An aspartate on a β-strand, near a phenylalanine and a histidine, was the most distinctive residue of this site on a bacterial endonuclease. Helices and loops supplied the rest of the surface, which was bound in the model by an antibody Fv. All structures and outcomes described here were computed, and none was tested experimentally.

Target sequence: MSWSVYIILCSDDSLYTGISTDVERRFHQHQTGKGAKYFRSRQPQKIVFLDTGHCHSSAAQLEMQIKKMKRIDKARLISTRNTQVTEEK

Starting heavy and light chains: VH: EVQLVESGGGLVQPGGSLRLSCAASGFTISSYQMHWVRQAPGKGLEWVASIYLKDGSTYYADSVKGRFTISADTSKNTAYLQMNSLRAEDTAVYYCARVRGLGALAYWGQGTLVTVSS VL: DIQMTQSPSSLSASVGDRVTITCRASQSISIFLAWYQQKPGKAPKLLIYSSSILQSGVPSRFSGSRSGTDFTLTISSLQPEDFATYYCQQVYSSVRTFGQGTKVEIK

In silico complex, binder last:
């Protein structure tokens, strides 16, 4: 089963990092109050980073690395990383 | 299966021009960064250029800036390296490569040899 | 440009030895470092990305670590097939740079 690492831009301009085997379903869960506690006070706006093709272990390692990053390094990751998210709808 | 096949290498005189091609299969280049990396005989790897096809941004090593141009034709799923004003120090095997996703180069072609000699 | 200083330039070791190769960046590059293996006449092969994450299909005897701007590739028990040249590459800047390479020879 393929895992993805993602970052969501939130309504308060914060960045949320997570992993999932189905990022679309997880995003909808966050939108509808069925997801992470983090989204009780803010809205998920869009996915700004997506890295697919992981096993659970490598996705978790990358998630942990990203969560420890300073904001400027996360922004660099988002802006310079080639993403497979090609459509905004 | 991801495959990259370089072509267009050969013998060229100093000051001459050459265009390298990198034909991609197993993925669509429009969503990725494509890179050229070269290796002079008996020497280490030198990064040459990249193109981010989503927005068309290009970047070059100082050693080739102004002389080389990276480009792509998405309808042919092919990246190019136009090399002008070639010098003896440009002699190398030229590899094309695609990023994994985090910028590391996970997929490489077999390389094409460029020899610049009078 | 970000300079990547790789050491040693070459080493000889026996099968079963623990081998360590280091790479130092001239400035902070966060986690954005990759390690490659290259055998004579072949294209480079990605071993490690994000300083410490193994690429799919790479044996677990390979590992990577970071301490500030110092990066280490370790082979815990050298095998005959590990005879190759190893390169680090910073992938922090859009203008990429490789280290000079480390040739590993098996005694």
């Amino acid at each position: 089963m393929s895992w993805s690492v993602y970052i969501i831009l939130c309504s308060d301009d914060s960045l949320y990092t997570g992993i999932s085997t189905d990022v679309e379903r997880r995003f909808h869960q966050h939108q509808t109050g069925k997801g992470a506690k983090y989204f009780r006070s803010r809205q998920p706006q869009k996915i700004v980073f997506l890295d697919t093709g992981h096993c659970h272990s490598s996705a978790a390692q990358l998630e942990m690395q990203i969560k420890k990053m300073k904001r400027i390094d996360k922004a660099r990751l988002i802006s310079t990383r080639n993403t497979q998210v090609t459509e905004e709808k | 299966e991801v495959q990259l096949v370089e072509s267009g290498g050969g013998l060229v005189q100093p000051g001459g021009s050459l265009r390298l091609s990198c034909a991609a299969s197993g993925f669509t280049i429009s969503s990725y960064q494509m890179h050229w990396v070269r290796q002079a005989p008996g020497k280490g790897l030198e990064w040459v250029a990249s193109i981010y096809l989503k927005d068309g941004s290009t970047y070059y090593a100082d050693s080739v800036k102004g002389r080389f141009t990276i480009s792509a034709d998405t309808s042919k799923n092919t990246a190019y390296l136009q090399m002008n004003s070639l010098r003896a120090e440009d002699t190398a095997v030229y590899y094309c490569a695609r990023v994994r996703g985090l910028g590391a180069l996970a997929y490489w072609g077999q390389g094409t040899l460029v020899t610049v000699s009078s | 440009d970000i300079q990547m200083t790789q050491s040693p330039s070459s080493l000889s070791a026996s099968v079963g030895d623990r081998v360590t190769i280091t790479c130092r960046a001239s400035q902070s590059i966060s986690i954005f470092l990759a390690w490659y293996q290259q055998k004579p006449g072949k294209a480079p092969k990605l071993l490690i990305y994000s300083s410490s994450i193994l690429q799919s299909g790479v044996p677990s005897r390979f590992s990577g670590s970071r301490s500030g701007t110092d990066f280490t590739l370790t082979i815990s028990s050298l095998q005959p097939e590990d005879f190759a040249t190893y390169y680090c590459q910073q992938v922090y800047s859009s203008v990429r740079t490789f280290g000079q390479g480390t040739k590993v020879e098996i005694k």

Numbering ran sequentially along each chain rather than by an antibody convention. Binder residues are marked heavy or light. Each mutant was built from and compared with the reference, the best design to that point, initially the starting Fv.

The first mutant combined heavy arginine 100 to leucine with light isoleucine 53 to leucine. Heavy Arg100, in CDR-H3, had formed a salt bridge with target Asp51, and light Ile53, in CDR-L2, had rested against target Ser58, Gln61 and Leu62. Predicted binding deteriorated sharply, and the mutant could not be placed reliably on the target. Leucine cannot pair with a carboxylate, so the missing charge was a plausible cause, although the altered branching at light position 53 may also have mattered.

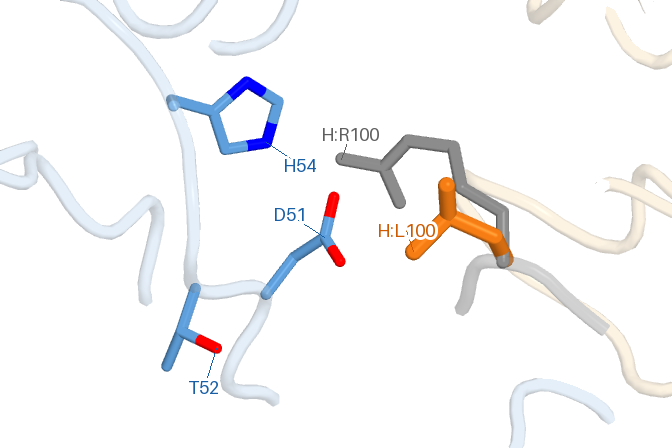
Heavy arginine 100 to leucine, overlaid on the reference pose near target Asp51, Thr52 and His54, with the old side chain gray, the new one orange and target residues blue. In every panel, a dashed line is a polar contact in that particular model; the text follows the consensus of the predictions, so the two can differ.

Heavy leucine 102 to serine was paired with light tyrosine 49 to arginine. The CDR-H3 leucine had lain against target Phe49 and Leu62, and the framework tyrosine against target His54. As a result of these substitutions, predicted affinity decreased. The pose shifted: light Arg49 formed a salt bridge with target Asp51 and a hydrogen bond to His54, and the backbone of heavy Ser102 bonded to target Arg81. Heavy Arg100 reached target Glu87, while heavy Tyr32, Gln33 and Lys54 lost contacts with the target's C-terminal loop. The new polar bonds apparently did not repay the lost hydrophobic packing.

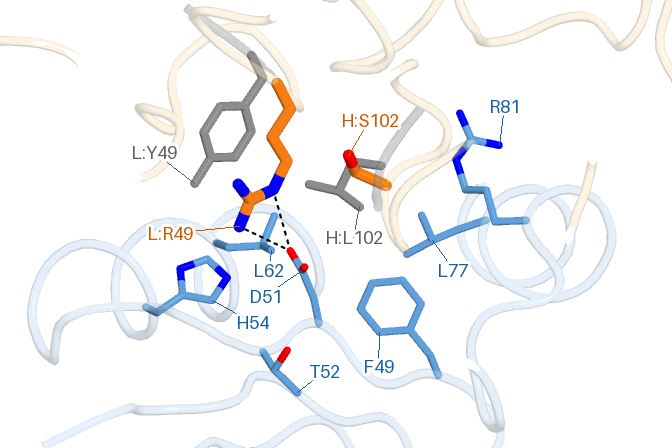
Heavy leucine 102 to serine and light tyrosine 49 to arginine, with target Phe49, Asp51, His54, Leu62 and Arg81.

Heavy tyrosine 52 to glycine and light serine 50 to arginine were checked in silico. The CDR-H2 tyrosine had grazed target Arg81 and Thr83, and the CDR-L2 serine had bonded through its backbone to target Gln65. The pair looked like a large downgrade, and no dependable complex emerged. A backbone bond need not depend on the side chain, but arginine may have been too bulky there, and glycine may have loosened CDR-H2.

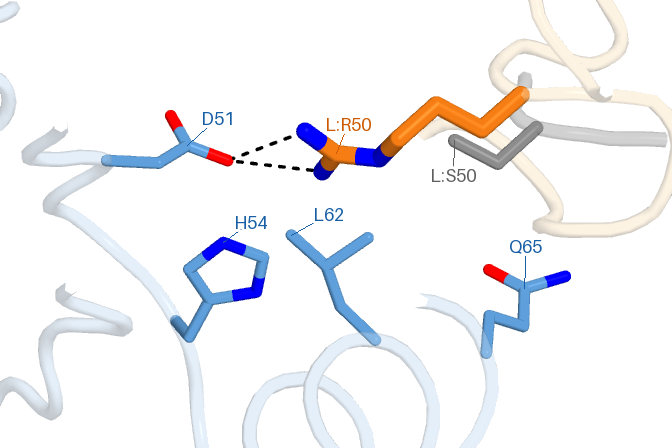
Light serine 50 to arginine, with target Asp51, His54, Leu62 and Gln65.

Another mutant carried heavy tyrosine 52 to phenylalanine and light serine 30 to arginine. Both old residues had made only glancing contact, the tyrosine with target Arg81 and Thr83 and the CDR-L1 serine with target Met69 and Asp73. Its affinity was estimated to be far lower than that of the reference, and its binding mode was unresolved. Such marginal contacts did not explain the loss.

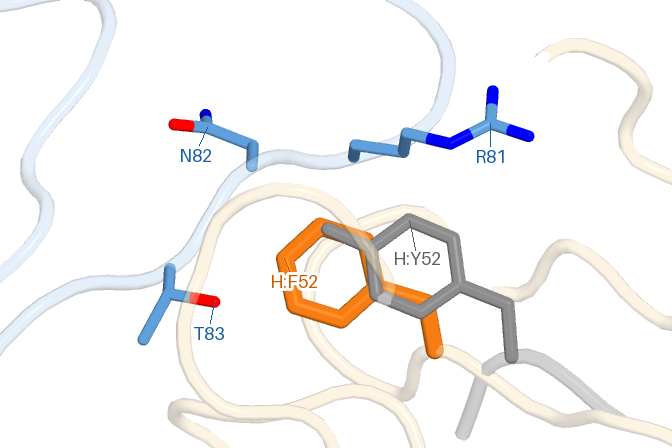
Heavy tyrosine 52 to phenylalanine, with target Arg81, Asn82 and Thr83.

Light serine 50 to glutamine was combined with light tyrosine 92 to leucine. The serine had supplied the backbone bond to target Gln65, while the CDR-L3 tyrosine had both leaned on and hydrogen bonded to target Arg76. Modelled binding deteriorated greatly, leaving no trustworthy pose. Leucine lacks the flat ring that suits an arginine neighbor, and a longer side chain at light position 50 may again have crowded the interface.

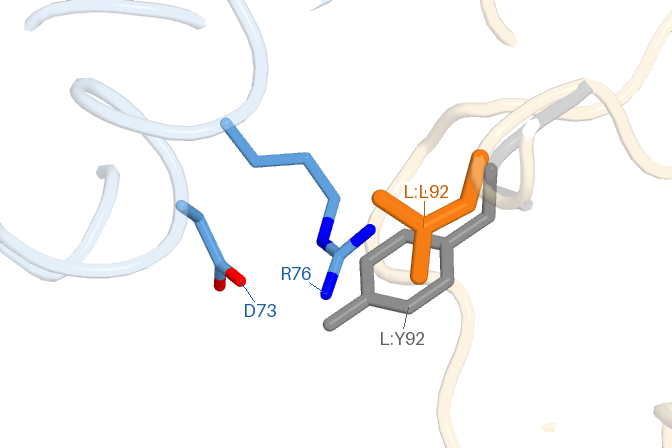
Light tyrosine 92 to leucine, overlaid on the reference pose beside target Asp73 and Arg76.

Heavy glycine 101 to aspartate accompanied light isoleucine 53 to methionine. The CDR-H3 glycine had brushed target Asp51 and Asn82, and the isoleucine had covered the helix bearing target Ser58, Gln61 and Leu62. With these changes, expected affinity fell steeply, and the model found no convincing placement. A new carboxylate near target Asp51 could have been repelled, and flexible methionine may have fitted the helix less well.

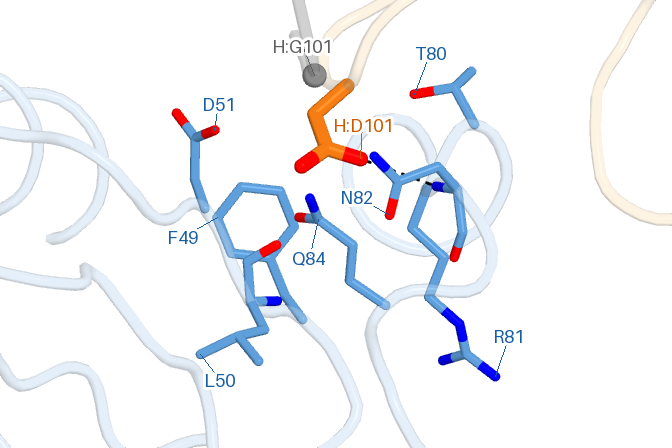
Heavy glycine 101 to aspartate, with target Phe49, Asp51, Arg81 and Asn82.

Light phenylalanine 32 to arginine was tested with light tyrosine 92 to alanine. The CDR-L1 phenylalanine had sat against target Met69 and Leu77, and the tyrosine against target Arg76. Computationally, this looked like a severe downgrade, with no credible docked structure. Removing both rings and placing a charge by a nonpolar patch probably undermined the packing.

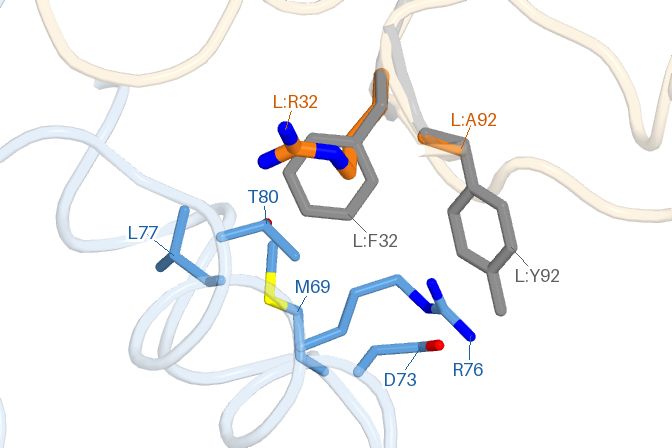
Light phenylalanine 32 to arginine and light tyrosine 92 to alanine, overlaid on the reference pose near target Met69, Arg76 and Leu77.

Light isoleucine 31 to asparagine was joined by light isoleucine 53 to histidine. The former, in CDR-L1, had contacted target Gln65 and Met69, and the latter target Ser58, Gln61 and Leu62. The mutant's estimated affinity lay far below that of the reference, and its orientation was uncertain. Both substitutions put polar groups where aliphatic side chains had met the target, which likely weakened the fit.

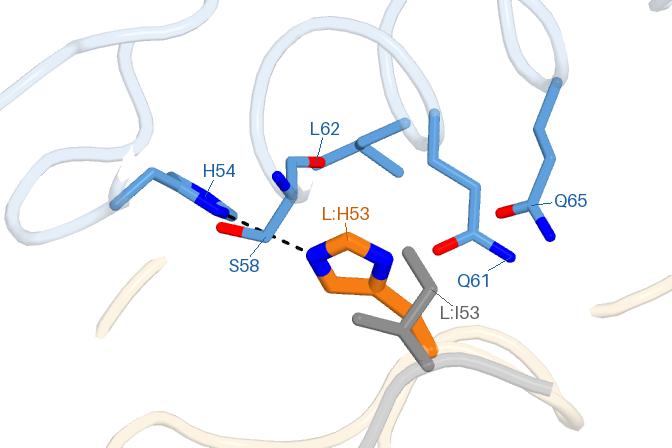
Light isoleucine 53 to histidine, with target Ser58, Gln61, Leu62 and Gln65.

Heavy lysine 54 to phenylalanine was paired with light serine 94 to aspartate. The CDR-H2 lysine had hydrogen bonded to the backbone of target Val85, and the CDR-L3 serine had just reached target Thr80. Predicted binding improved, and this mutant became the reference. Neither new residue held a persistent contact, although light Tyr92 gained a hydrogen bond to target Asp73. Negative charge near target Arg76 and Arg81 may have helped, but the contacts did not establish a cause.

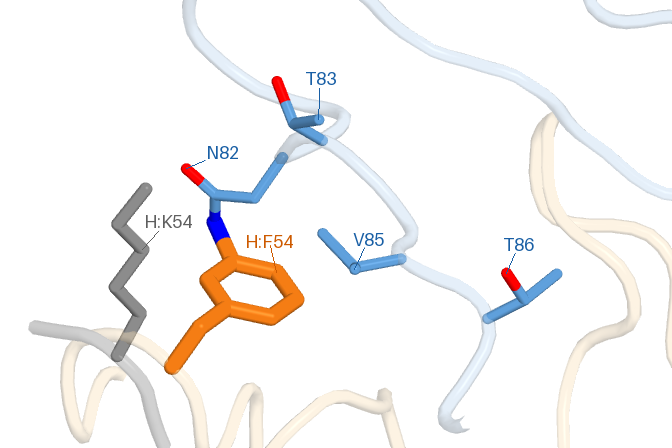
Heavy lysine 54 to phenylalanine, with target Asn82, Thr83, Val85 and Thr86.

Light isoleucine 53 to valine and light aspartate 94 to glutamate were then introduced. The isoleucine had spanned target Ser58, Gln61, Leu62 and Gln65, whereas the aspartate had no regular partner. As a result, computed affinity decreased greatly, and no pose was well supported. Each change amounted to a single methylene group. The helix may have required the exact shape of isoleucine, though the glutamate could not be excluded as the cause.

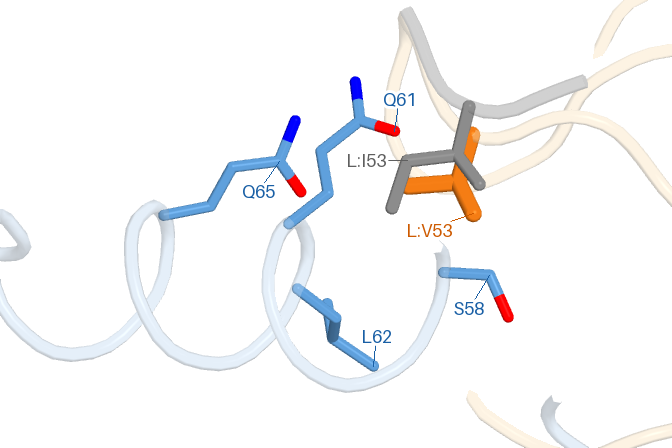
Light isoleucine 53 to valine, with target Ser58, Gln61, Leu62 and Gln65.

Light isoleucine 31 to proline was examined with light tyrosine 92 to lysine. The isoleucine had touched target Gln65 and Met69, and the tyrosine had bonded to target Asp73 while lying against Arg76. In silico, the pair looked like a major downgrade, and the complex could not be modelled reliably. Proline may have distorted CDR-L1, and lysine would have brought like charge toward target Arg76.

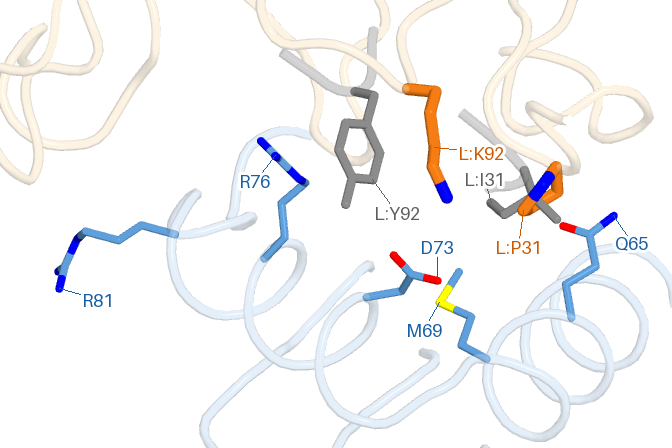
Light tyrosine 92 to lysine and light isoleucine 31 to proline, with target Gln65, Met69, Asp73 and Arg76.

Heavy phenylalanine 54 to lysine was combined with heavy arginine 100 to lysine. The phenylalanine had lacked a stable contact, while the arginine had paired with target Asp51 and bonded through its backbone to target Gln84. Affinity was estimated to be much lower than that of the reference. Heavy Lys100 kept no lasting contact, and heavy Lys54 only skimmed target Val85. Light Tyr49 left target His54, though heavy Gln33 gained a bond to the backbone of target Arg81. Positive charge alone seemed insufficient at heavy position 100, perhaps because lysine lacks arginine's reach and forked hydrogen-bonding group.

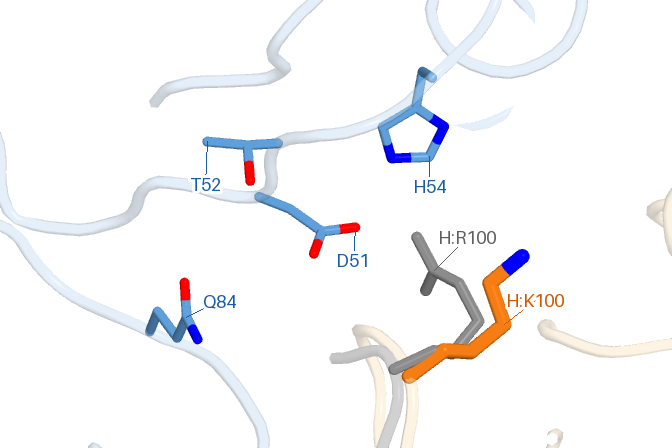
Heavy arginine 100 to lysine, with target Asp51, Thr52, His54 and Gln84.

Heavy phenylalanine 54 to histidine and light aspartate 94 to tyrosine replaced residues that had no consistent target contacts. Predicted binding deteriorated. Light Tyr94 and heavy Tyr52 both settled against target Thr80, and heavy His54 lightly met target Asn82 and Gln84. The added packing may have been worth less than the negative charge removed from beside the target's arginines.

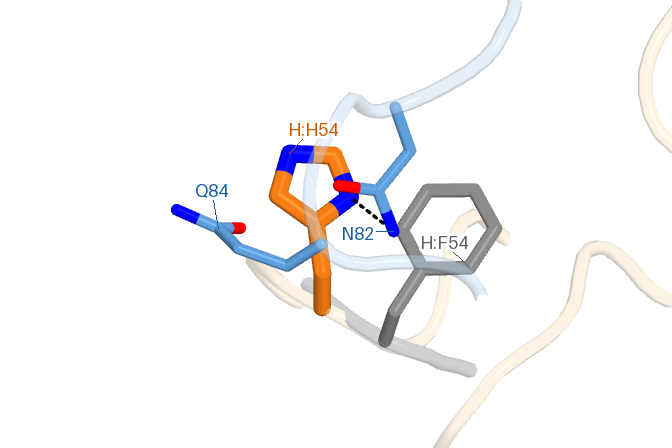
Heavy phenylalanine 54 to histidine, with target Asn82 and Gln84.

Heavy glutamine 33 to glutamate was paired with heavy phenylalanine 54 to lysine. The CDR-H1 glutamine had only grazed target Thr80 and Arg81 in the reference, and the phenylalanine had no fixed partner. With these substitutions, predicted affinity increased, and the mutant became the reference. Heavy Glu33 lay against target Arg81, light Asp94 gained a salt bridge to the same arginine, and heavy Lys54 made no sustained contact. A more acidic surround probably suited target Arg81, although the glutamate was not tested alone.

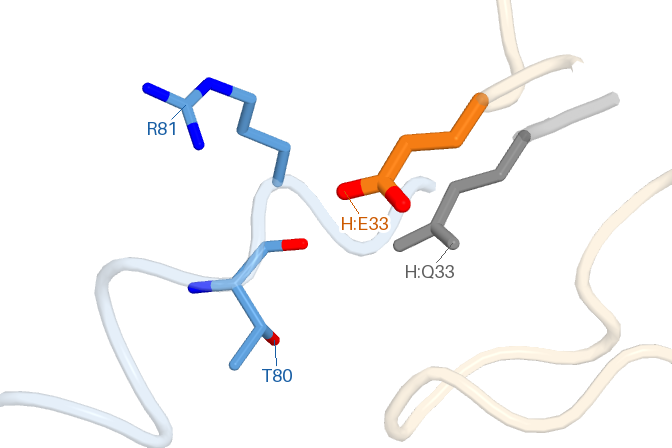
Heavy glutamine 33 to glutamate, with target Thr80 and Arg81.

Heavy tyrosine 59 to serine was checked with light tyrosine 92 to leucine. The CDR-H2 tyrosine had hydrogen bonded to target Arg81, and the light tyrosine had held target Arg76 through packing and a backbone bond. The computed result looked like a large downgrade. Heavy Ser59 scarcely reached target Arg81, light Leu92 had no durable contact, and light Asp94 lost a salt bridge with target Arg76. The tyrosines may have helped position both arginines.

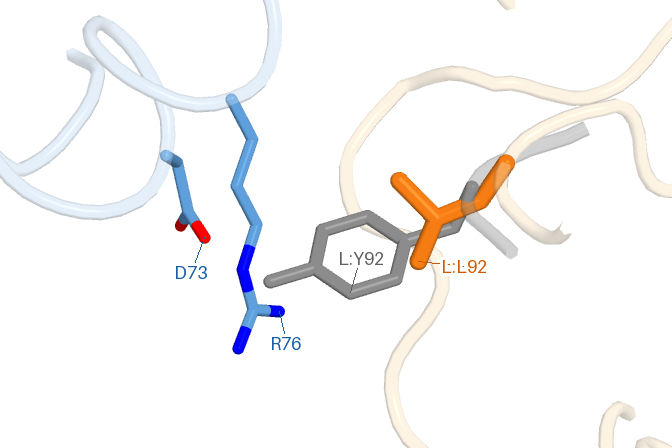
Light tyrosine 92 to leucine, with target Asp73 and Arg76.

Heavy arginine 100 to glutamine was combined with light isoleucine 31 to phenylalanine. The arginine had formed the salt bridge with target Asp51, and the isoleucine had contacted target Gln65 and Met69. The mutant's affinity was estimated to be lower than that of the reference. Light Phe31 retained both neighbors, but heavy Gln100 did not engage the target steadily. Light Tyr49 traded its packing against target His54 for a hydrogen bond to Asp51, and light Ile53 left target Ser58. Light Ser52 and Ser93 gained bonds to target Gln61 and Arg76, respectively. These neutral bonds probably could not replace the ion pair.

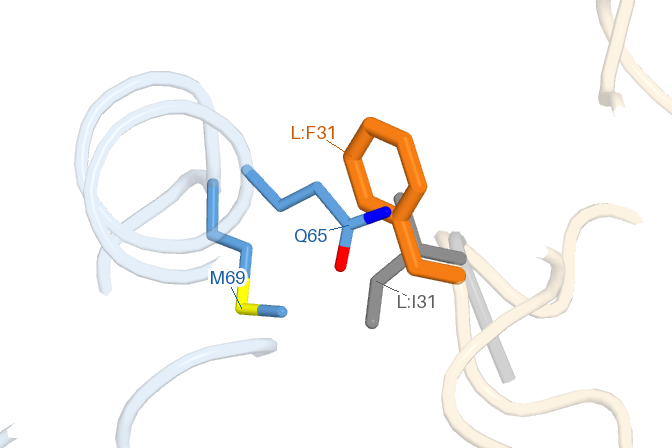
Light isoleucine 31 to phenylalanine, with target Gln65 and Met69.

The best design overall differed from the start by heavy glutamine 33 to glutamate and light serine 94 to aspartate, heavy position 54 having returned to lysine. It was predicted to bind far better than the starting Fv, with moderate confidence in the interface.

Final heavy and light chains: VH: EVQLVESGGGLVQPGGSLRLSCAASGFTISSYEMHWVRQAPGKGLEWVASIYLKDGSTYYADSVKGRFTISADTSKNTAYLQMNSLRAEDTAVYYCARVRGLGALAYWGQGTLVTVSS VL: DIQMTQSPSSLSASVGDRVTITCRASQSISIFLAWYQQKPGKAPKLLIYSSSILQSGVPSRFSGSRSGTDFTLTISSLQPEDFATYYCQQVYSDVRTFGQGTKVEIK

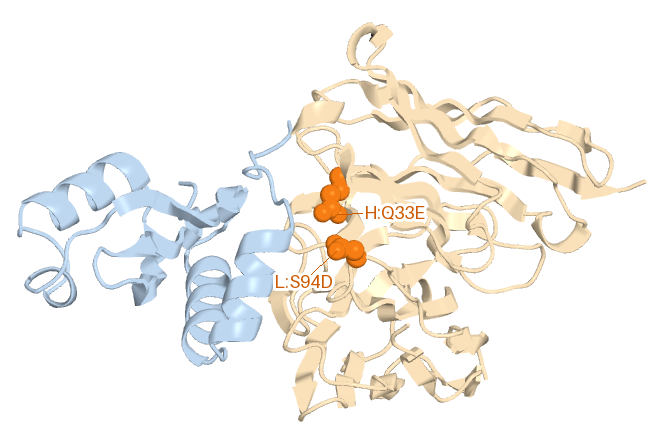
The final complex, with the target pale blue, the binder pale orange and the side chains that differ from the start as orange spheres.

Overall, the predictions favored acidic and tyrosine side chains around the target's arginines. Light Asp94 formed salt bridges with target Arg76 and Arg81, and light Tyr92 lay against target Arg76. Target Arg81 was further enclosed by packing from heavy Glu33 and Tyr52, a salt bridge from heavy Asp55, and hydrogen bonds from heavy Ser57 and Tyr59. Opposite target Asp51, the models preferred arginine at heavy position 100 to lysine, glutamine or leucine.

Between these charged sites, the predictions favored closely fitting hydrophobic residues: heavy Leu102 against target Phe49, Leu62 and Leu77, light Ile31 and Phe32 around target Met69, light Tyr49 against target His54, and light Ile53 along the helix from target Ser58 to Gln65. Small serines at light positions 50 and 52 bonded to target Gln65. Because substitutions always came in pairs, individual effects remained inferences. With that limit, the predictions argued against enlarging light Ser50, placing an acid near target Asp51, giving up the hydrophobic or tyrosine contacts, and making even conservative replacements of heavy Arg100 or light Ile53.